The target was a DNA polymerase beta domain protein region from the Bacteroidota/Chlorobiota group, and the binder was an antibody Fv with a heavy chain (HC) and a light chain (LC), each numbered sequentially from its own first residue.

Target sequence: METTQNIANKLSKLKVRLKERYPISSMALFGSYARNEQTDTSDVDIMVEFDGKIGIRFIDLANEIEKALGLKVDLVSKKGIKEQYLNTILSDLIYV

Starting Fv, the first parent sequence: VH: EVQLQQSGPELVKPGASVKVSCKASGYTSTNDFIYWVKQNHGESLEWIAYIDLRDEGTFYNQKFQGKATVTLDKSSSTAFMHLNSLTSEDSAVYYCAREGRYSDFWGQGTLVTVSA VL: QAVVTQESALTTSPGETVTLTCRSSTGALADDYYVNWVQEKPDHLFSGLIGVTSNRYPGVPARFSGSLTGDKAVLTITGAQTEDEAIYFCALISSDSMVFGGGTKLTVL

Predicted complex (target, then binder):
């Protein structure tokens, strides 16, 4: 089971490489990992914002992060979060 | 398992329009993309456009701007491609495909024949 | 717009390892593009094999692998089987475009 700190550190390093290929403006953990409530089967919930066009490469980005972490990843864009869930997600964020 | 069912073959005259449908069944996800491909005579493939199922944003190959329009009906899980002002150069098999996190599923193809 | 080049045809035998290649006319494959691989079997039966250059989709046999080698993308079939006889397309994907190669017809004798 990965700790929140270990995942945040891995993602922070990965973000540097990802920004070379993707128009990422910010990246944050949320959900169980952000609350330190994760189990062995928990997905890593990641919110991302872009400062340019991503298009279909959103799928490629998600798969690249998942491969790099070795854990199932749920990648969402802030734009794509339904308004009714946004406040809950924003309260948990750990930016990397 | 996702299946994509396309509408049947079209035989039309030059100058006409056609609307090809692509209905998804089985697994569905709003994080997927539906893209459209033309298979030319001689088996080559050309990308036409894709539509982002999250916000219905569309992206077009410049070659097909003005020729093709792609849309989505979320209530029926059906994507559409409209081709206008058809000429014999538009005769081809057209595919829809759905790319997601763990899959790239293709429809069976729709033959469009433009004949005088 | 880039032109994507593949071998037009390759012949192999059951049990052999075969490599299919995919090159861009711009030569810029590494950091700017991802490569998908798609298989077309007889009667226009298309299915995705590889996404994000090297990620094999679930259900795709383990003998299929994708990689980058130098300035080209490679699809490797380790221990080819007769049912692998098909046409294989690569597609170069950027944020606002998708460009297919001409396809490689693989014959397995």
């Amino acid at each position: 089971m990965e700790t929140t700190q270990n995942i945040a550190n891995k993602l922070s390093k990965l973000k540097v490489r990802l920004k070379e290929r993707y128009p990422i403006s910010s990246m944050a953990l949320f959900g169980s990992y952000a609350r330190n409530e994760q189990t062995d089967t928990s997905d890593v919930d990641i919110m991302v914002e872009f400062d340019g066009k991503i298009g279909i490469r959103f799928i490629d980005l998600a798969n690249e992060i998942e491969k790099a972490l070795g854990l199932k990843v749920d990648l969402v864009s802030k734009k794509g979060i339904k308004e009714q869930y946004l406040n809950t997600i924003l309260s948990d964020l750990i930016y990397v | 398992e996702v299946q994509l069912q396309q509408s049947g073959p079209e035989l039309v005259k030059p100058g006409a329009s056609v609307k090809v449908s692509c209905k998804a069944s089985g697994y569905t996800s709003t994080n997927d993309f539906i893209y459209w491909v033309k298979q030319n005579h001689g088996e080559s493939l050309e990308w036409i456009a894709y539509i982002d199922l999250r916000d219905e944003g569309t992206f077009y190959n410049q070659k097909f701007q003005g020729k093709a329009t792609v849309t989505l009906d979320k209530s029926s899980s059906t994507a559409f491609m409209h081709l206008n002002s058809l000429t014999s150069e538009d005769s081809a098999v057209y595919y829809c495909a759905r790319e997601g996190r763990y899959s790239d599923f293709w429809g069976q193809g729709t033959l469009v024949t433009v004949s005088a | 717009q880039a032109v994507v080049t593949q071998e037009s045809a390759l012949t192999t035998s059951p049990g052999e390892t075969v490599t299919l290649t995919c090159r861009s006319s711009t030569g810029a494959l590494a950091d700017d593009y991802y490569v998908n691989w798609v298989q077309e079997k007889p009667d226009h039966l298309f299915s995705g094999l590889i996404g994000v250059t090297s990620n094999r989709y679930p259900g795709v046999p383990a003998r299929f692998s994708g990689s980058l080698t130098g300035d080209k993308a490679v699809l490797t079939i380790t221990g080819a089987q007769t049912e692998d006889e098909a046409i294989y397309f690569c597609a170069l994907i950027s944020s606002d475009s998708m460009v297919f190669g001409g396809g490689t017809k693989l014959t397995v004798l």

Every structure here came from a structure prediction model, and every effect reported below rests on how that model scored the interface, not on a laboratory measurement.

The first candidate carried the mutation F to P at position 33 of HC, in CDR-H1. It was predicted to be deleterious, so the parent sequence was kept. In the parent, F33 lay against the target's G55, I56 and I59, where a loop runs into a helix. With proline there, the model could not place the complex with confidence. A likely reason is that proline is smaller and has no aromatic ring to cover this greasy patch.

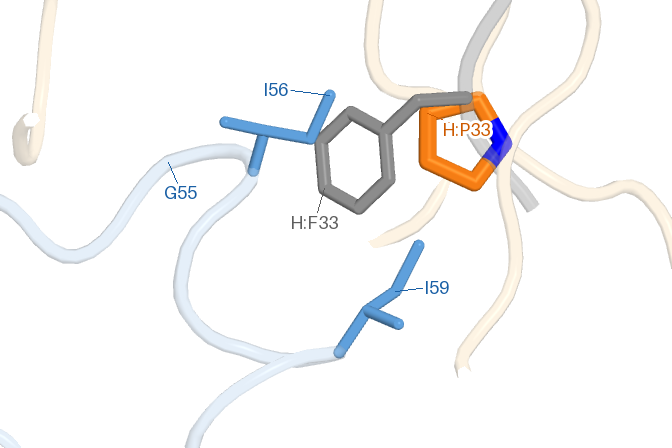
HC F33 to P, with the old side chain in gray, the new one in orange and target residues G55, I56 and I59 in blue; the candidate is laid onto the parent's pose. Each close-up shows one of several predicted models, with close polar atoms joined by dashes; the discussion ignores those that don't recur across predictions.

The same position was tested with F to L at position 33 of HC. Predicted binding was weaker than for the parent sequence, which stayed in place. Leucine is hydrophobic, as phenylalanine is, yet the model again gave no reliable placement against G55, I56 and I59. This suggests that greasiness alone was not enough, and that the aromatic ring itself mattered.

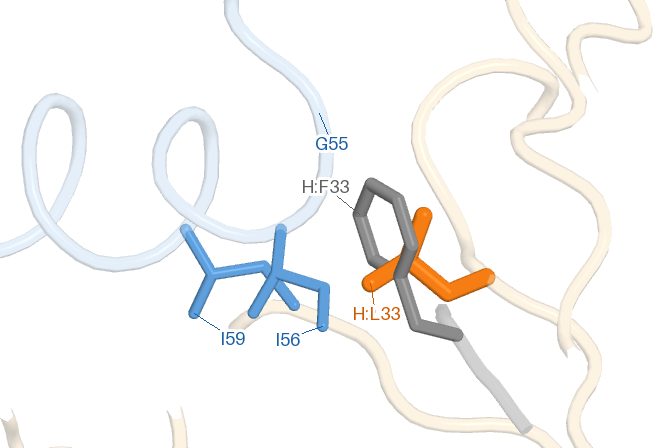
HC F33 to L, drawn with target residues G55, I56 and I59.

Next came F to E at position 33 of HC. This mutation, too, was predicted to destabilize the complex, and the parent sequence did not change. The aromatic contact with the target's G55, I56 and I59 was replaced by a charged side chain, and the modelled complex lost its dependable pose. Glutamate lacks the ring and also brings a negative charge to the two isoleucines, which probably suits them poorly.

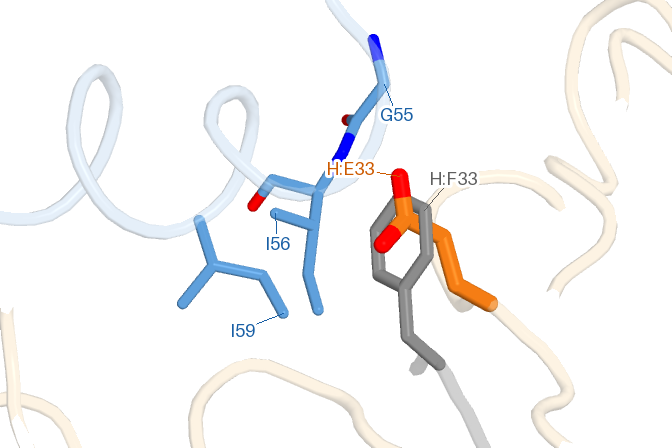
HC F33 to E, drawn with target residues G55, I56 and I59.

Attention then moved to CDR-H3, with E to L at position 99 of HC. The predicted effect was positive, and this candidate became the new parent sequence. E99 had rested on the target's I59 while holding its negative charge close to another, that of D60. L99 touched both I56 and I59. The gain plausibly came from removing the like-charge clash and giving the isoleucines a hydrophobic partner.

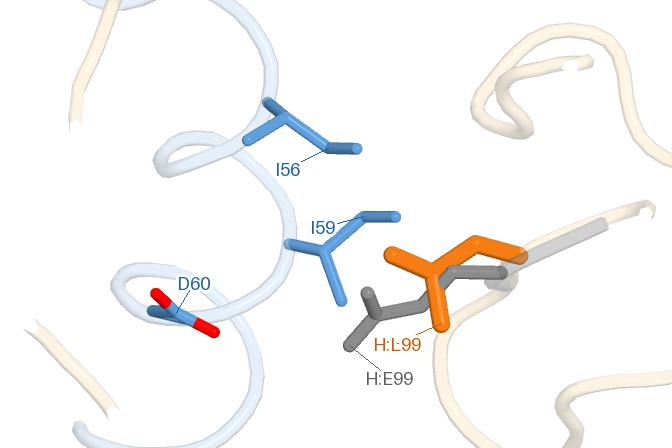
HC E99 to L, drawn with target residues I56, I59 and D60.

On the light chain, the mutation was V to H at position 52, in CDR-L2. The modelled interaction got stronger, and the mutation was carried forward alongside HC L99. V52 had touched the target's D60 and N63, both on a helix, without hydrogen bonding to either. H52 kept those contacts and added a hydrogen bond to D60. Meanwhile LC Y34 lost its contact with the target's Y22, including a hydrogen bond. A polar side chain beside polar neighbours probably explains the net benefit.

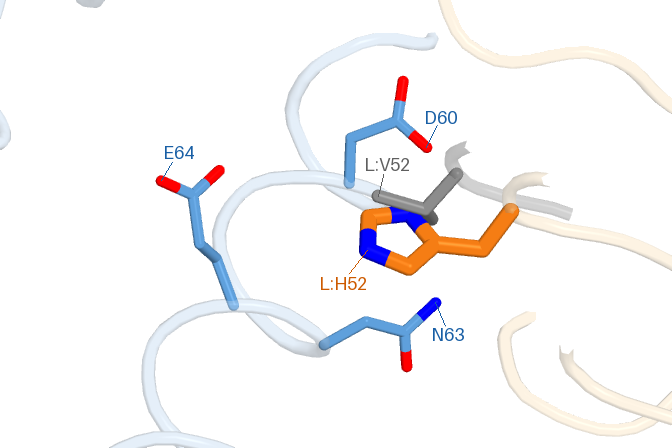
LC V52 to H, drawn with target residues D60, N63 and E64.

Back in CDR-H3, R to M was tried at position 101 of HC. It was predicted to be strongly deleterious, and the parent sequence was retained. R101 had been a busy residue: it touched the target's I59 and A62, hydrogen bonded to N63 and to the backbone of V73, and formed a salt bridge with E66. With methionine, no trustworthy pose emerged. Methionine has no charge to pair with E66, which probably accounts for much of the loss.

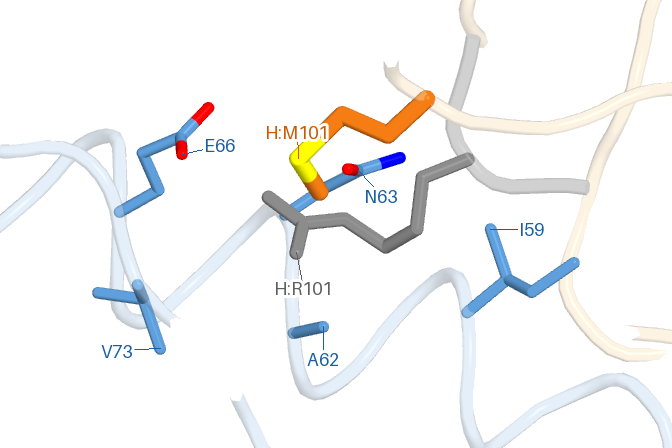
HC R101 to M, drawn with target residues I59, A62, N63, E66 and V73.

In CDR-H2, the mutation was Y to D at position 50 of HC. Predicted binding was much stronger, and this candidate became the parent sequence. The contacts do not explain why. Y50 had touched the target's G55 and I56 and hydrogen bonded to the backbone of I56, whereas D50 touched only I56. Elsewhere, HC F33 gained a contact with F58, but HC R54 lost a hydrogen bond to S77, the backbone of LC D32 lost one to R57, and LC S95 no longer touched I54. On paper, more was lost than gained.

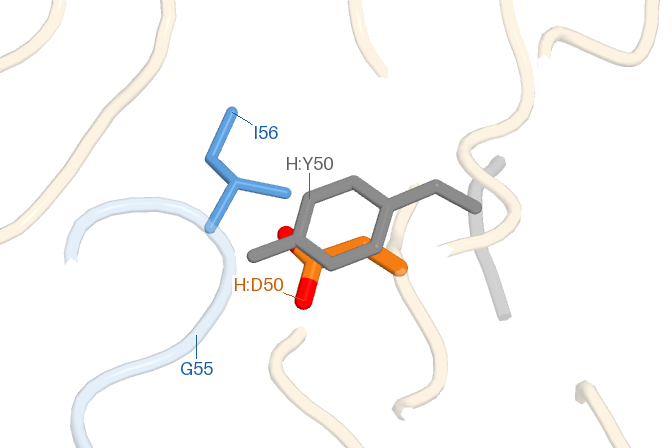
HC Y50 to D, drawn with target residues G55 and I56.

With the parent sequence now changed, F to L at position 33 of HC was tested again. The mutation was once more predicted to be deleterious and was not kept. This time the model did place the complex, so the contacts could be compared. F33 had touched the target's G55, I56, F58 and I59; L33 kept all of these except F58. Losing an aromatic partner for F58 is a reasonable explanation.

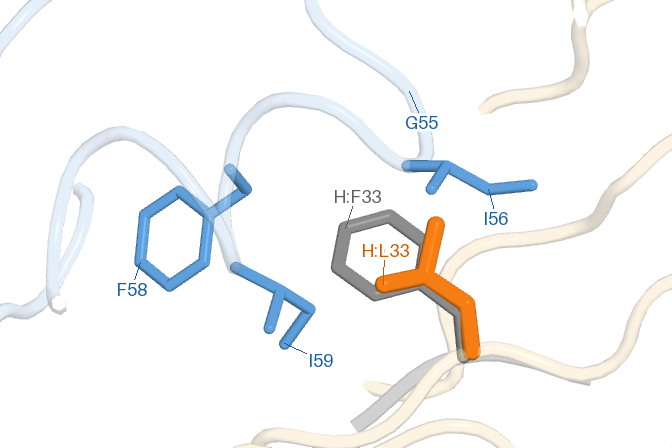
HC F33 to L in the updated parent, drawn with target residues G55, I56, F58 and I59.

In CDR-L1, the mutation was Y to N at position 34 of LC. It was predicted to destabilize the complex, leaving the parent sequence as it was. Y34 had touched the target's D60 and E64 and hydrogen bonded to E64. N34 hydrogen bonded to D60 but no longer reached E64. The backbone of LC D32 gained a hydrogen bond to R57, while three contacts disappeared: HC F33 with F58, HC D55 with K79, and LC M98 with I56. Asparagine is small and not aromatic, so it probably filled the site less well.

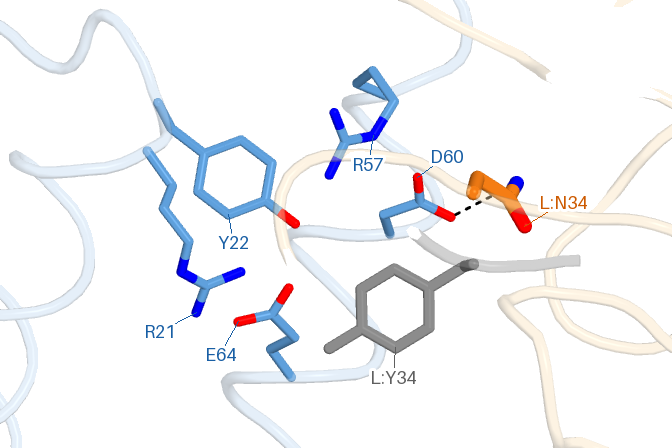
LC Y34 to N, drawn with target residues R21, Y22, R57, D60 and E64.

Another CDR-H3 residue was examined with Y to R at position 102 of HC. The predicted effect was neutral, and the parent sequence stayed. Y102 made only marginal contact with the target's E66 and K72, and R102 had no lasting contact at all. With so little at stake, a flat result is unsurprising. Arginine's positive charge might have been expected to favor E66, but no such pairing held in the model.

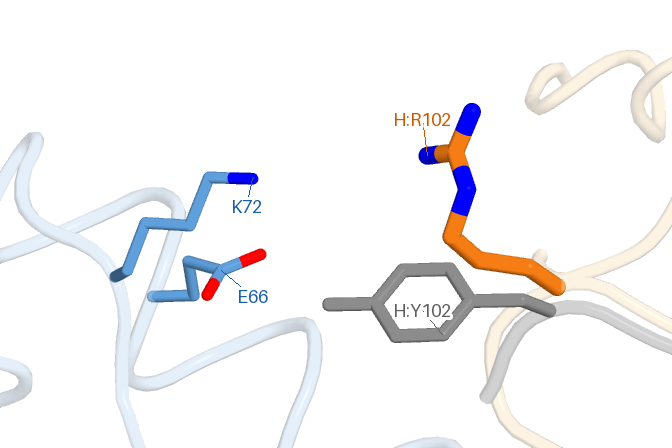
HC Y102 to R, drawn with target residues E66 and K72.

At the neighbouring position, the mutation was R to F at position 101 of HC. The modelled interaction became far weaker, and the parent sequence was kept. The arginine's links to the target's N63, E66 and V73 all vanished, and the binder settled in a different pose. There, F101 touched A8, N9, I94 and V96, and its backbone hydrogen bonded to Q5. A large aromatic side chain evidently could not replace the charge and hydrogen bonding of arginine.

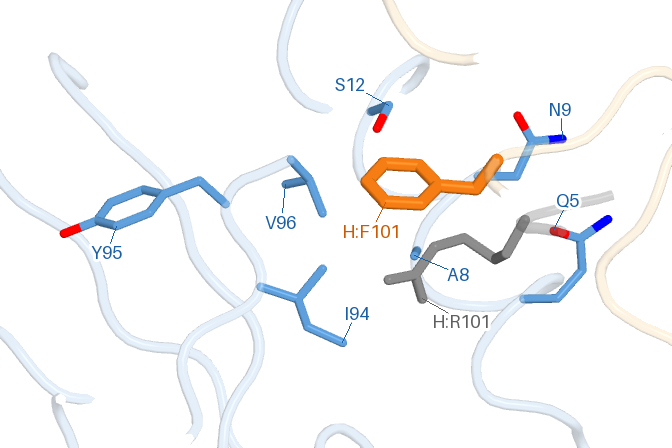
HC R101 to F, with the parent binder laid onto the candidate's pose and target residues including Q5, A8, N9, I94 and V96 drawn.

The next candidate had Y to N at position 102 of HC. Predicted binding was essentially unchanged, so the parent sequence remained. As with arginine here, asparagine made no steady contact with the target, and the tyrosine's slight touch on E66 and K72 was lost. The side chain at this position seems to have contributed little.

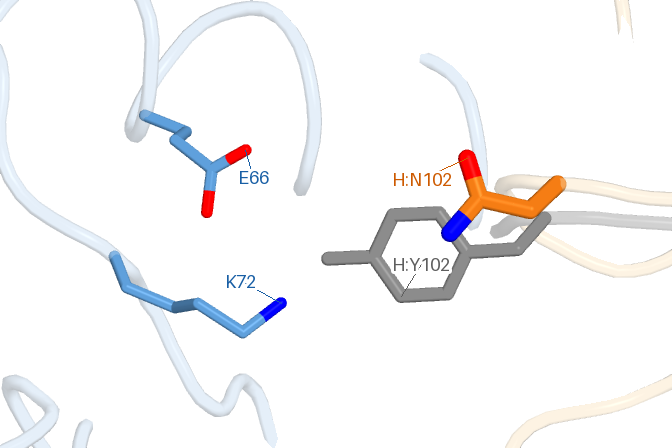
HC Y102 to N, drawn with target residues E66 and K72.

CDR-H1 came up again with F to Y at position 33 of HC. This mutation was predicted to be neutral and was not carried forward. Y33 kept the contacts with the target's G55, I56, F58 and I59, and added a hydrogen bond to the backbone of G55. Keeping the aromatic ring probably preserved the interaction, while the extra hydrogen bond brought no visible benefit.

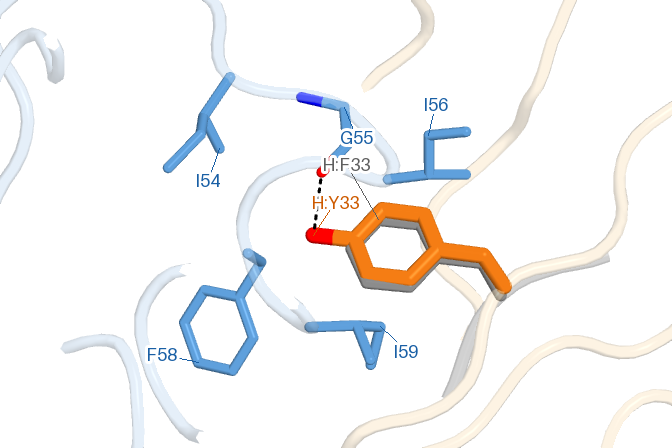
HC F33 to Y, drawn with target residues I54, G55, I56, F58 and I59.

In CDR-H2, D to T was tried at position 55 of HC. The prediction showed no real change, and the parent sequence was kept. D55 had hydrogen bonded to the target's S77 and rested against K79. T55 lost the bond to S77 but stayed against K79. Neither that hydrogen bond nor the negative charge near K79 appears to have been essential.

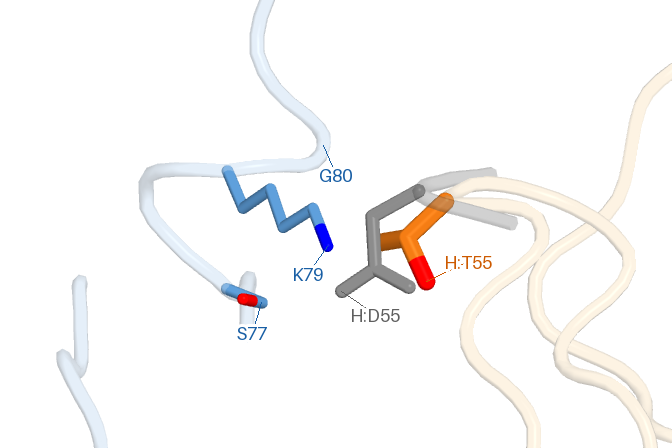
HC D55 to T, drawn with target residues S77, K79 and G80.

Position 101 of HC was also tested with R to T. The mutation was predicted to be deleterious, and the parent sequence held. Only faint contact with the target's I59, A62, N63 and E66 remained. HC Y102 picked up a hydrogen bond to E66, and LC N55 gained one to N63, but these did not make up the difference. Threonine is polar, yet it is short and uncharged, so it could not restore the salt bridge.

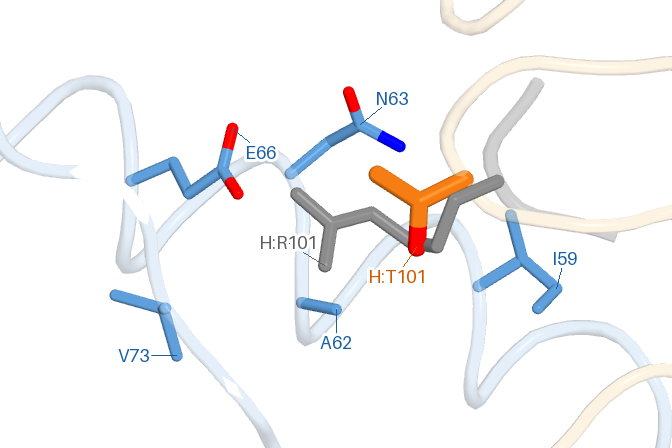
HC R101 to T, drawn with target residues I59, A62, N63, E66 and V73.

In CDR-L2, the mutation was H to R at position 52 of LC. The predicted effect was strongly negative, and the parent sequence kept its histidine. H52 had hydrogen bonded to the target's D60 while touching D60, N63 and E64. With arginine, the model found no convincing pose. A positive charge near D60 and E64 might have been expected to help, so simple charge matching does not explain the result.

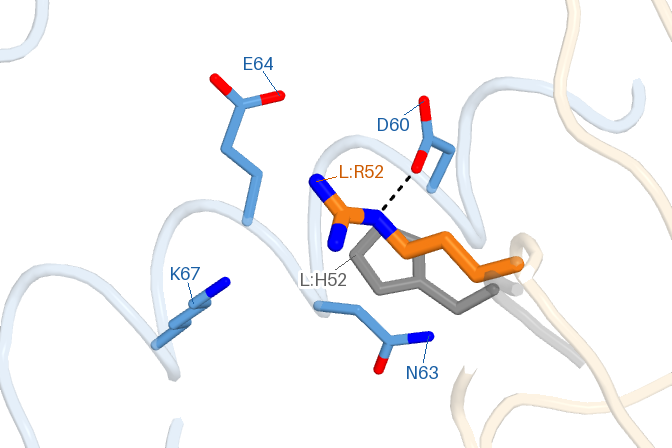
LC H52 to R, drawn with target residues D60, N63, E64 and K67.

The leucine gained earlier in CDR-H3 was then tested with L to Y at position 99 of HC. Predicted binding was about equal, and the parent sequence stayed. Both side chains touched the target's I56 and I59. An uncharged side chain with enough hydrophobic surface seems to be sufficient here, whether or not it is aromatic.

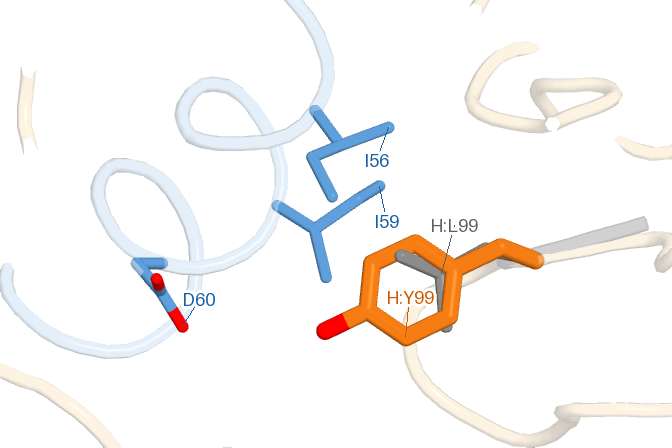
HC L99 to Y, drawn with target residues I56, I59 and D60.

In CDR-L1, Y to W was tried at position 34 of LC. The outcome was predicted to be neutral, and the parent sequence was left unchanged. W34 still touched the target's D60 and E64, but its hydrogen bond went to Y22 and not to E64. The broad aromatic surface probably mattered more than the bond to E64.

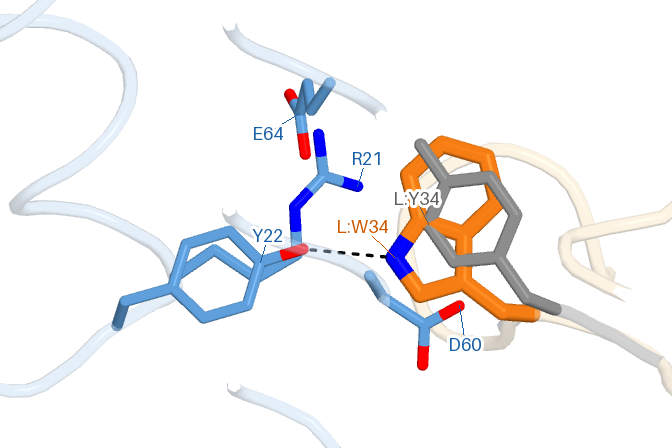
LC Y34 to W, drawn with target residues R21, Y22, D60 and E64.

The best design overall therefore combined three mutations, Y50D and E99L in HC and V52H in LC, and its predicted binding was much stronger than that of the starting Fv.

Final Fv: VH: EVQLQQSGPELVKPGASVKVSCKASGYTSTNDFIYWVKQNHGESLEWIADIDLRDEGTFYNQKFQGKATVTLDKSSSTAFMHLNSLTSEDSAVYYCARLGRYSDFWGQGTLVTVSA VL: QAVVTQESALTTSPGETVTLTCRSSTGALADDYYVNWVQEKPDHLFSGLIGHTSNRYPGVPARFSGSLTGDKAVLTITGAQTEDEAIYFCALISSDSMVFGGGTKLTVL

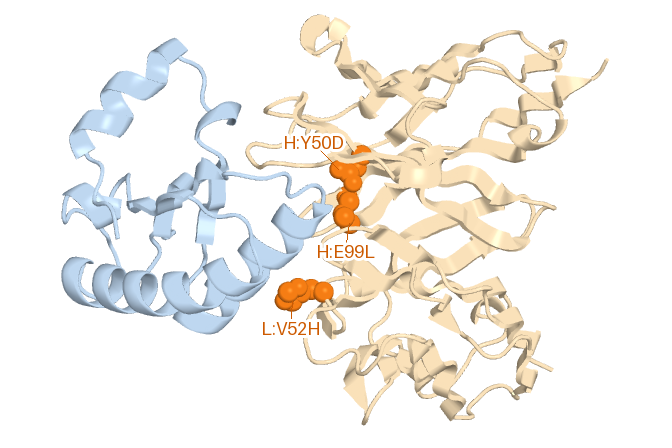
The whole final complex, with the target in pale blue, the binder in pale orange and the side chains that differ from the start shown as orange spheres.

For this target, the predictions favor a binder that matches a greasy patch with a polar, charged rim. At the patch formed by G55, I56, F58 and I59, HC position 33 needs an aromatic side chain: phenylalanine and tyrosine performed alike, while leucine, proline and glutamate were worse. HC position 99 favors an uncharged side chain that covers I56 and I59, with leucine and tyrosine equivalent and glutamate, close to D60, less suitable.

At the rim, HC position 101 favors arginine, which joins N63, E66 and V73; methionine, phenylalanine and threonine all fell short. LC position 34 favors a large aromatic residue beside D60 and E64, so tyrosine or tryptophan but not asparagine. LC position 52 favors histidine over valine, and arginine should be avoided there even though the nearby acids seem to invite it. HC position 50 strongly favors aspartate over tyrosine, for reasons the contacts leave open. HC positions 55 and 102 tolerated the changes tried, which makes them natural places to vary the sequence for other purposes.